Student: The target is a bacterial enoyl-CoA hydratase, with the sequence MQYITTETRGHLFLIGLNRPEKMNAFNQQMLQELAQAYTQLEDRADLWGGLVFAHGDNFTAGLDLADVGPAVKDGSALFTEDLVDPAQTMGRTRTKPLVFAVKGYCLTIGIETLLAADVAVAAKNTRFGQIEIKRGFIPFGGATVRMVQRCGYGNAMRYLLTGDLFDATEALRIGLVQEMTIGDPFEHALAIAETIVQQAPLAVQATLASAHQLLTEGQAAALANLLPVARDLMATEDAAEGMASFVERRPAVFKGK

The starting nanobody, numbered sequentially along its chain, is QVQLQESGGGLVQAGDSLRLSCAASGRTISLFAMGWFRQAPGKEREFVAASDLNTYYADSVKGRFTISRNNAKNTVYLQMNSLKPEDTAVYYCVASRTWDPGYVDSESEYQYWGQGTQVTVSS

Predicted complex (target, then binder):
Amino acid sequence: MQYITTETRGHLFLIGLNRPEKMNAFNQQMLQELAQAYTQLEDRADLWGGLVFAHGDNFTAGLDLADVGPAVKDGSALFTEDLVDPAQTMGRTRTKPLVFAVKGYCLTIGIETLLAADVAVAAKNTRFGQIEIKRGFIPFGGATVRMVQRCGYGNAMRYLLTGDLFDATEALRIGLVQEMTIGDPFEHALAIAETIVQQAPLAVQATLASAHQLLTEGQAAALANLLPVARDLMATEDAAEGMASFVERRPAVFKGK
Amino acid sequence: QVQLQESGGGLVQAGDSLRLSCAASGRTISLFAMGWFRQAPGKEREFVAASDLNTYYADSVKGRFTISRNNAKNTVYLQMNSLKPEDTAVYYCVASRTWDPGYVDSESEYQYWGQGTQVTVSS
């Protein structure tokens, strides 16, 4: 991969945006490489979670319109259906936890991939913006849906309808991100991601699926499914290890089964 | 609504320095991209400099001009050193809260425009 770096640290998969000379603006190759990295996370049984971060000073200034403009104009899909779509609007569904660390510019698809992830940490210097409205267009990576879900209707409309940029303090206030750092967010986000991949991965995935079920199927269906999911998890080797380690007052060593 | 008022223009000799100021009113500029365009007689307006998280300069002014801001005074500055006759133009202060740093040199990125201040550099 040229524009995306990947690194495995135990069960954690580090995915780095690596076009810093262009403020990590996505060309078509970079979009494909990101989807491939997300697909590796999903398909590799040894990976239990991921962290998305950026090399250089910025997360992303959005799409490189010089390169991807024609495809956007004719409505072509930016990712193939056999890959995990980082924006989760089509393609394969992601089932493993994903943490974001963002800094500098986080525009358009940067917000949309963050909204499709689970936990985000932003540096104080971060500038967010969904600026498509300035071009007479809408974001098509899910912002009109997920920003409303994450931040509330009024908070979402305040920025989707104006295209105004906003900082990390505002992003924290409206719930777009969950934590804010003074400097580079990488180490803080890494600590969160490492904690997540120390947990039993089947239980982590079930937690994510249950929360997603609320969003897609409603509260009654999600609540009714809680006990069946808990019973299935109690039959796993990791649940037995969790109980044994608790009784024995030692750290659990989970295996994913 | 943002109103922009430039000042500090004038007539100077080649090699001289000049500092332009742009006072903003109506809204605080802390989350705005601020910048400068210029228009020489008979020519199209051209990008000079911009500031947000970073600073940006046209190639023709790099190393000679410096953009800066004082958010407490709601003011943006353009320090112009080693002035050349080719720098003669009306200088416009610009601002936007909706902006894409990949298109910093495009007039369409900027919501608000000042009235301009004349800079004349004699040889």

How does it sit?

Tutor: Mostly through CDR3, which pairs its backbone with target L165 and reaches helix residues I131, K134 and R135. CDR1 and CDR2 rest against the target's strand residues Y105 and R127. Every structure and outcome here is computed by a prediction model, and no binding has been measured.

Student: The first round mutates the nanobody with L31I and R97Y. What do the original residues touch?

Tutor: L31, in CDR1, packs against target R127 and D167. R97, in CDR3, lies on target D164, near the like-charged R158, and hydrogen bonds to the L165 backbone. The pair is predicted to destabilize the complex greatly. I31 has no lasting contact, and Y97 keeps the backbone pairing but lacks arginine's additional bond. Those losses probably outweigh binder F32's new packing on target R127 and L165.

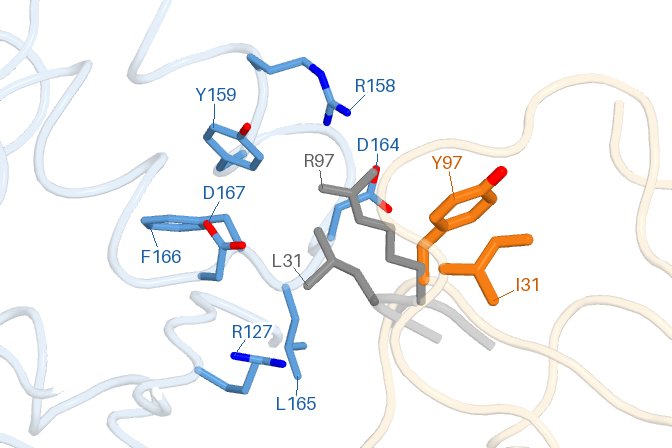
R97Y and L31I near target R127, D164, L165 and D167, with old side chains gray, new ones orange and target residues blue. Here and below, any dashes link polar atoms that lie close in one sampled model; the text counts only contacts that most of the models share.

Student: What about L53I with D100L?

Tutor: L53, in CDR2, rests on target G104, Y105 and R127, and D100, in CDR3, on target I131. Strong destabilization is predicted. The nanobody has no reliable placement, so contacts cannot explain the result.

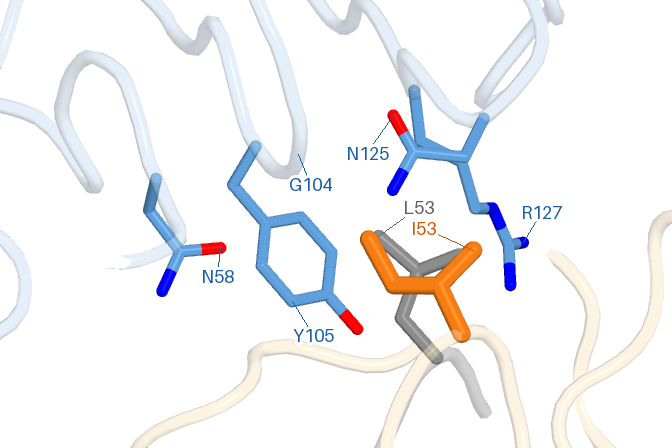
L53I beside target G104, Y105 and R127.

Student: R97W and T98I?

Tutor: R97 bonds to target L165. Its neighbor T98 touches target I131 and hydrogen bonds with K134, T162, G163 and D164. The mutations are predicted to destabilize the complex severely, leaving the pose uncertain. Isoleucine has no hydroxyl to offer this polar patch, though tryptophan may also contribute.

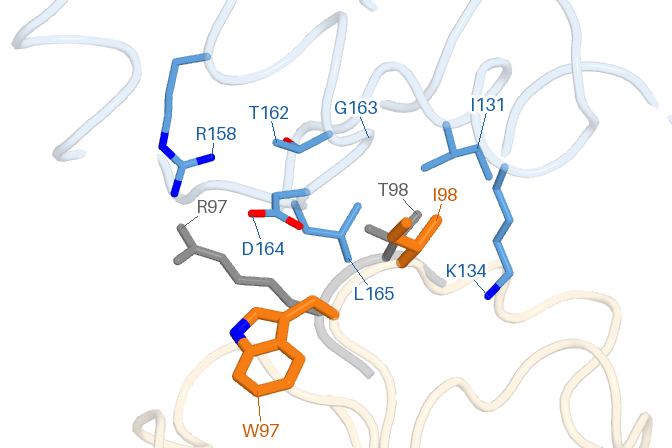
T98I and R97W near target K134, G163, D164 and L165.

Student: Suppose T98D comes with Y103K.

Tutor: T98 bonds to target D164, while Y103, also in CDR3, leans on target L65. The complex is predicted to be far less stable, with no trustworthy pose. Aspartate might repel D164, and lysine might be a poor partner for leucine.

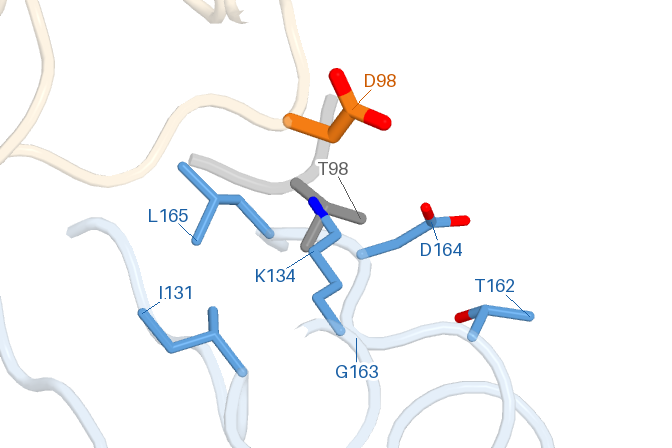
T98D among target K134, T162, G163 and D164.

Student: How do S96Y and D100S fare?

Tutor: S96, in CDR3, only grazes target K134, and D100 touches target I131. A large destabilization is predicted. Tyrosine could crowd the loop, but without a settled pose that is a guess.

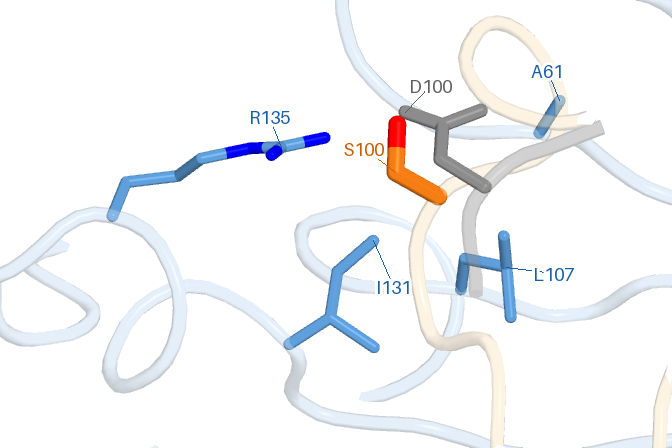
D100S, laid onto the parent sequence's pose, near target A61, L107 and I131.

Student: And R97E with T98I?

Tutor: These residues hold CDR3 against the target loop from T162 to L165. The pair is predicted to destabilize the complex sharply, and no dependable pose emerges. Glutamate might suit target R158, but it would also sit by the acidic D164, and isoleucine again removes a hydroxyl.

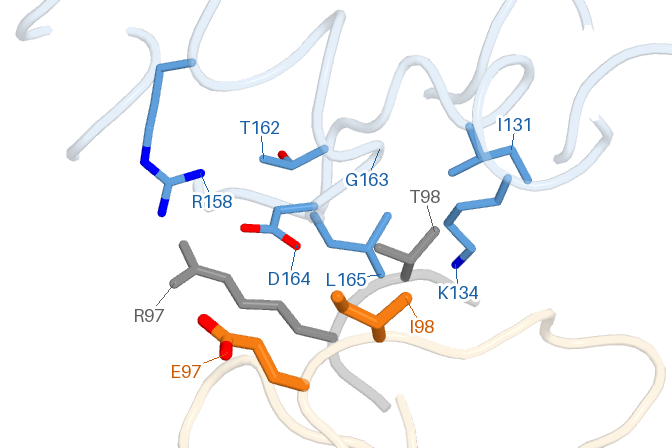
T98I and R97E near target R158, D164 and L165.

Student: What happens with S96D and T98Q?

Tutor: S96 brushes target K134, and T98 bonds to both K134 and the loop around D164. Predicted stability falls steeply. The placement is too uncertain to show which mutation is responsible.

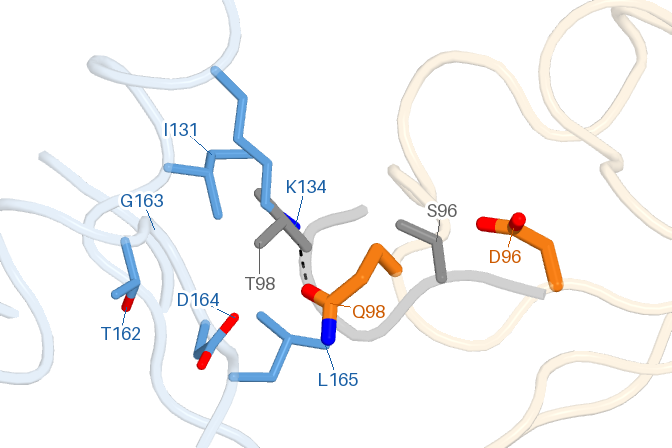
T98Q and S96D near target K134, G163 and D164.

Student: Now R97E with Y103F?

Tutor: R97 lies between target R158 and D164, and Y103 meets target L65. This is predicted to destabilize the complex heavily, again without a clear pose. Y103F removes only a hydroxyl, so I suspect the charge reversal, although it is never tested alone.

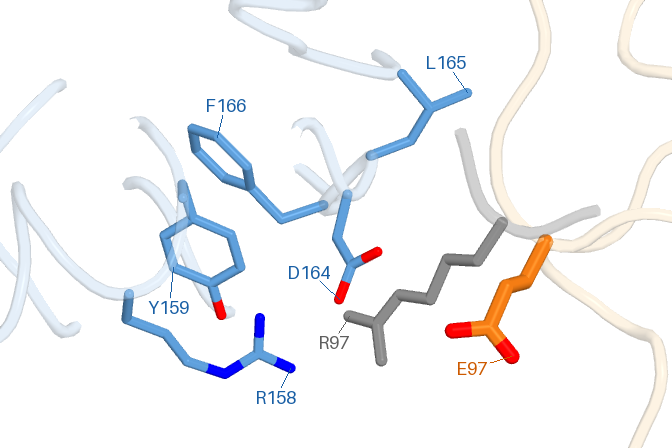
R97E beside target R158, D164 and L165.

Student: L31Y and E109S?

Tutor: L31 sits on target R127 and D167. E109, in CDR3, forms a salt bridge with target R135 and a backbone hydrogen bond to K134. The prediction is a major destabilization, with the pose unresolved. Serine cannot make that salt bridge, and tyrosine may be too bulky at 31.

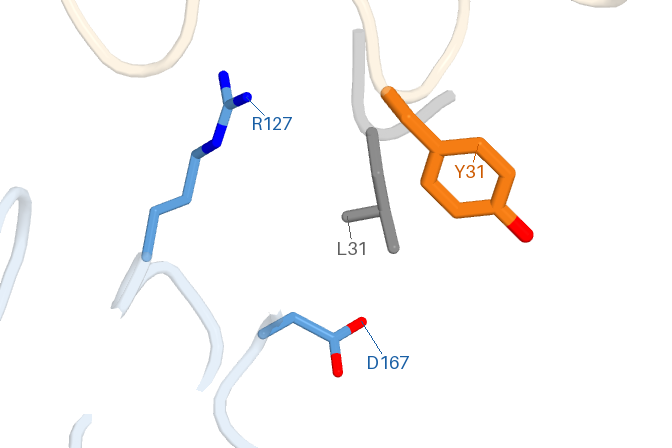
L31Y next to target R127 and D167.

Student: What do L53F and D100N do?

Tutor: L53 spans target G104, Y105 and R127, and D100 meets target I131. Together the mutations are predicted to destabilize the complex. F53 retains only R127. N100 adds packing on target L107 and a bond to the A61 backbone, but binder P101 loses L107. The rigid ring may fit less snugly than leucine.

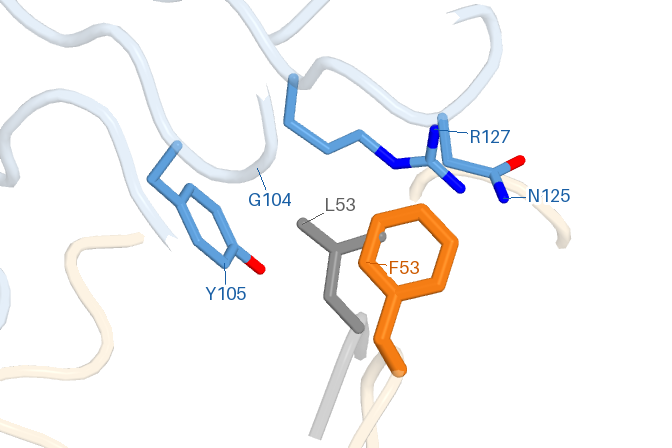
L53F near target G104, Y105 and R127.

Student: How about L31E with N54A?

Tutor: L31 packs against target R127 and D167, while N54, in CDR2, skims target Y105. A less stable complex is predicted. E31 hardly reaches R127, and A54 makes no persistent contact. Binder R97 also loses a bond to target L165, and T98 its packing on K134. Perhaps target D167 discourages another acid nearby.

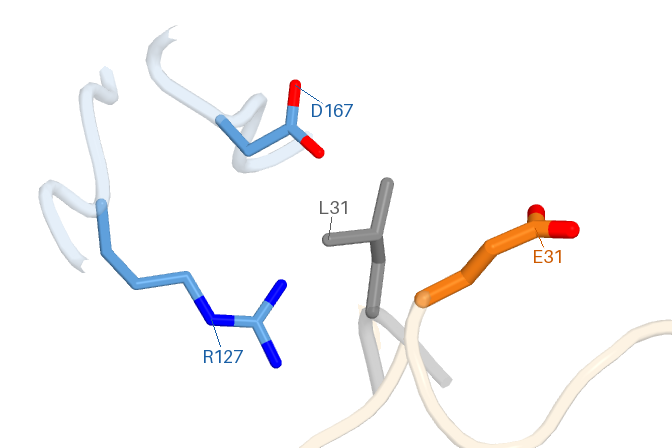
L31E beside target R127 and D167.

Student: S30Y together with L53V?

Tutor: S30, in CDR1, scarcely meets target R127, and L53 covers target G104, Y105 and R127. The pair is predicted to destabilize the complex. Y30 gains a hydrogen bond to target D167, but V53 misses G104, plausibly because valine is shorter.

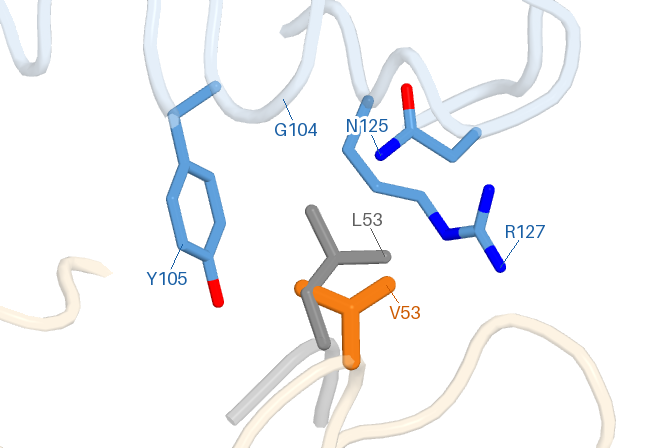
L53V against target G104, Y105 and R127.

Student: And if L53V comes with L31A?

Tutor: Both leucines flank target R127, with L31 also touching D167 and L53 touching G104 and Y105. Destabilization is predicted here too. A31 trades its packing for a backbone bond to R127, V53 again misses G104, and binder R97 drops a bond to target L165. Smaller side chains seem to leave this surface underfilled.

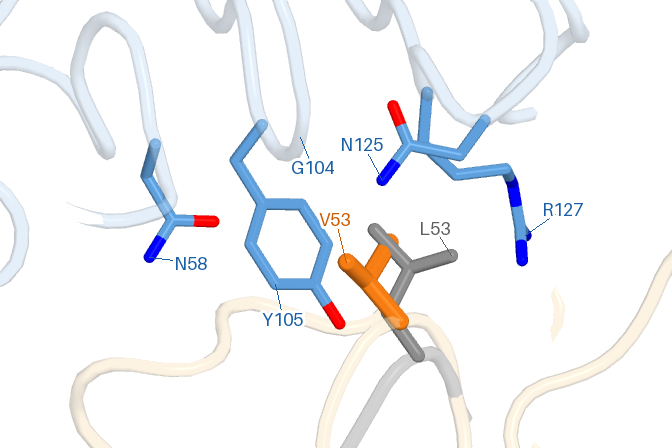
L53V near target G104, Y105, N125 and R127.

Student: What about W99F and G102R?

Tutor: Both are in CDR3. W99 hydrogen bonds to target Y105 and rests on L165, while G102 just brushes target M23. The pair is predicted to stabilize the complex and becomes the parent sequence. F99 makes only light contacts, but R102 packs on target A61 and bonds to the backbones of A61 and L63. Binder L53 gains target N125, while P101 loses L107. Arginine's long reach and hydrogen-bond donors probably suit that exposed backbone, though the two mutations are not separated.

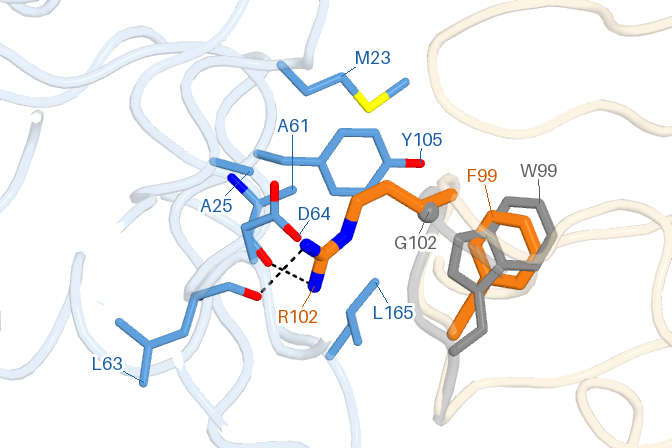
W99F and G102R near target A61, L63, Y105 and L165.

Student: From there, D100N and R102H?

Tutor: D100 touches target I131, and R102 holds the target backbone at A61 and L63. This is predicted to destabilize the complex, so the parent sequence stays. N100 gains target L107 and the A61 backbone, and binder S96 bonds to target K134, but H102 merely rests on target K22. Histidine is probably too short to replace arginine's bonds.

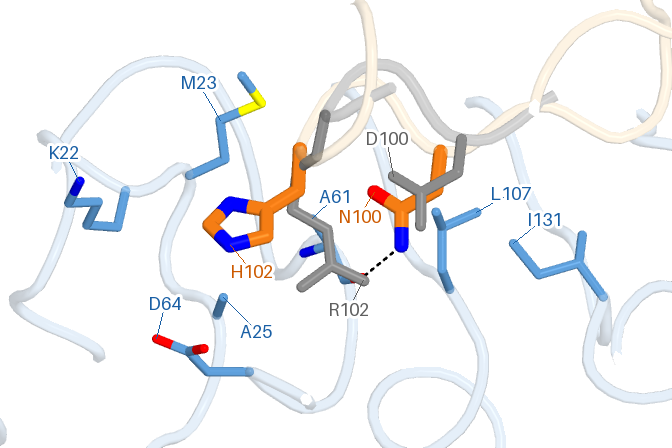
R102H and D100N near target K22, A61, L107 and I131.

Student: What follows from D52T with T98Q?

Tutor: In the current parent sequence, D52 of CDR2 hydrogen bonds to target Y105, while T98 bonds to target K134 and packs on K134 and G163. The mutations are predicted to stabilize the complex, and both are carried forward. T52 preserves the Y105 bond. Q98 keeps G163 and its backbone bond to K134, and bonds to D164. Binder L53 exchanges target N125 for a backbone bond to Y105, and F99 and P101 settle onto target L165 and L107, though E109 loses a salt bridge to K134. The loops may simply seat better. T98Q fared poorly alongside S96D, so its context seems to matter.

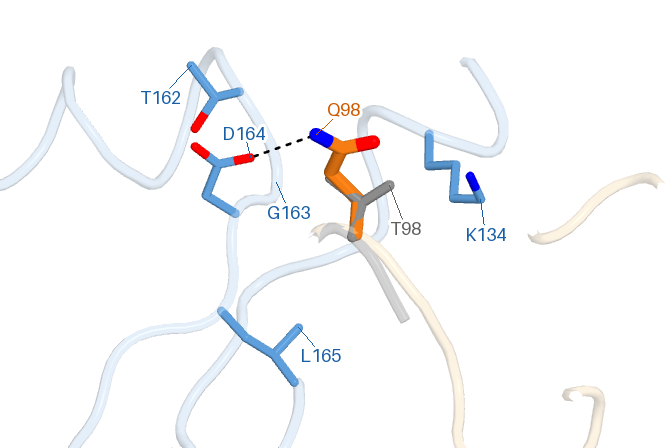
T98Q among target K134, G163 and D164.

Student: And T52P with R102Y?

Tutor: T52 bonds to target Y105, and R102 to the backbones of target A61 and L63. The complex is predicted to be greatly destabilized. P52 can only pack on Y105. Y102 moves to target K22, M23 and A25 and bonds to D64. Despite a few gains around target K134 and L107, the recent contacts of binder L53, F99 and P101 disappear. Losing hydrogen bonds at both mutated positions is a likely cause.

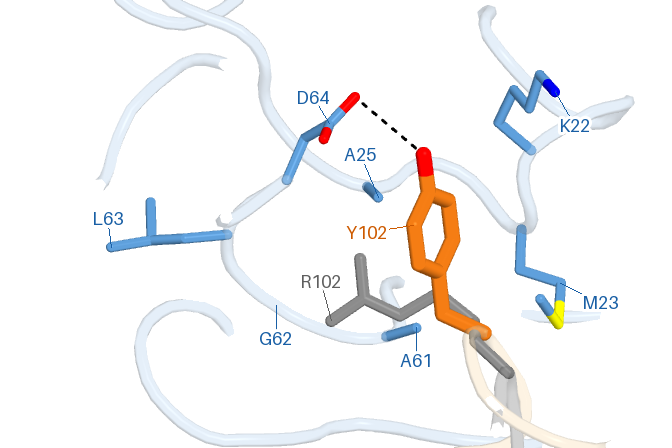
R102Y near target K22, M23, A25, A61 and D64.

Student: Which design comes out best?

Tutor: The one carrying D52T, T98Q, W99F and G102R. It has a confidently modelled interface and is predicted to form a much more stable complex than the starting nanobody. Its sequence is QVQLQESGGGLVQAGDSLRLSCAASGRTISLFAMGWFRQAPGKEREFVAASTLNTYYADSVKGRFTISRNNAKNTVYLQMNSLKPEDTAVYYCVASRQFDPRYVDSESEYQYWGQGTQVTVSS

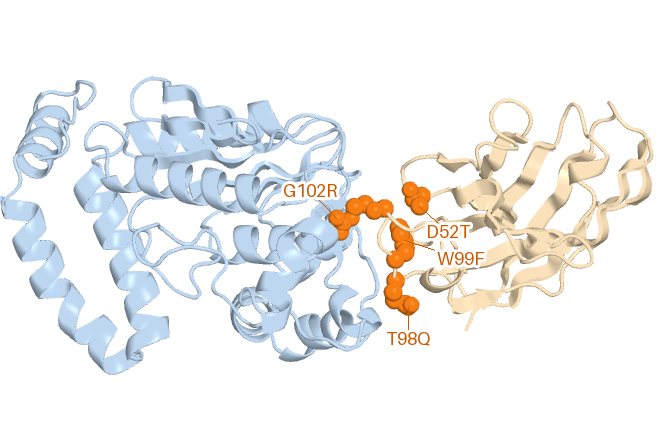
The whole final complex, with the target pale blue, the binder pale orange and side chains that differ from the start as orange spheres.

Student: So what does this target want from a binder?

Tutor: The predictions favor a CDR3 that hydrogen bonds to the target's loops. That means arginine at 97 by D164 and L165, a neutral polar residue at 98 near G163 and D164, and arginine at 102 reaching the A61 and L63 backbone. In between, binder F99, D100 and P101 cover target L165, I131, Y105 and L107, while E109 pairs with target R135. Around target Y105 and R127, they favor leucines at 31 and 53 and a hydrogen-bonding side chain at 52.

They disfavor shrinking or enlarging those leucines, acids near target D164 or D167, isoleucine at 98, proline at 52, and rings in place of either arginine. Since every mutation comes paired with another, each of these preferences remains an inference.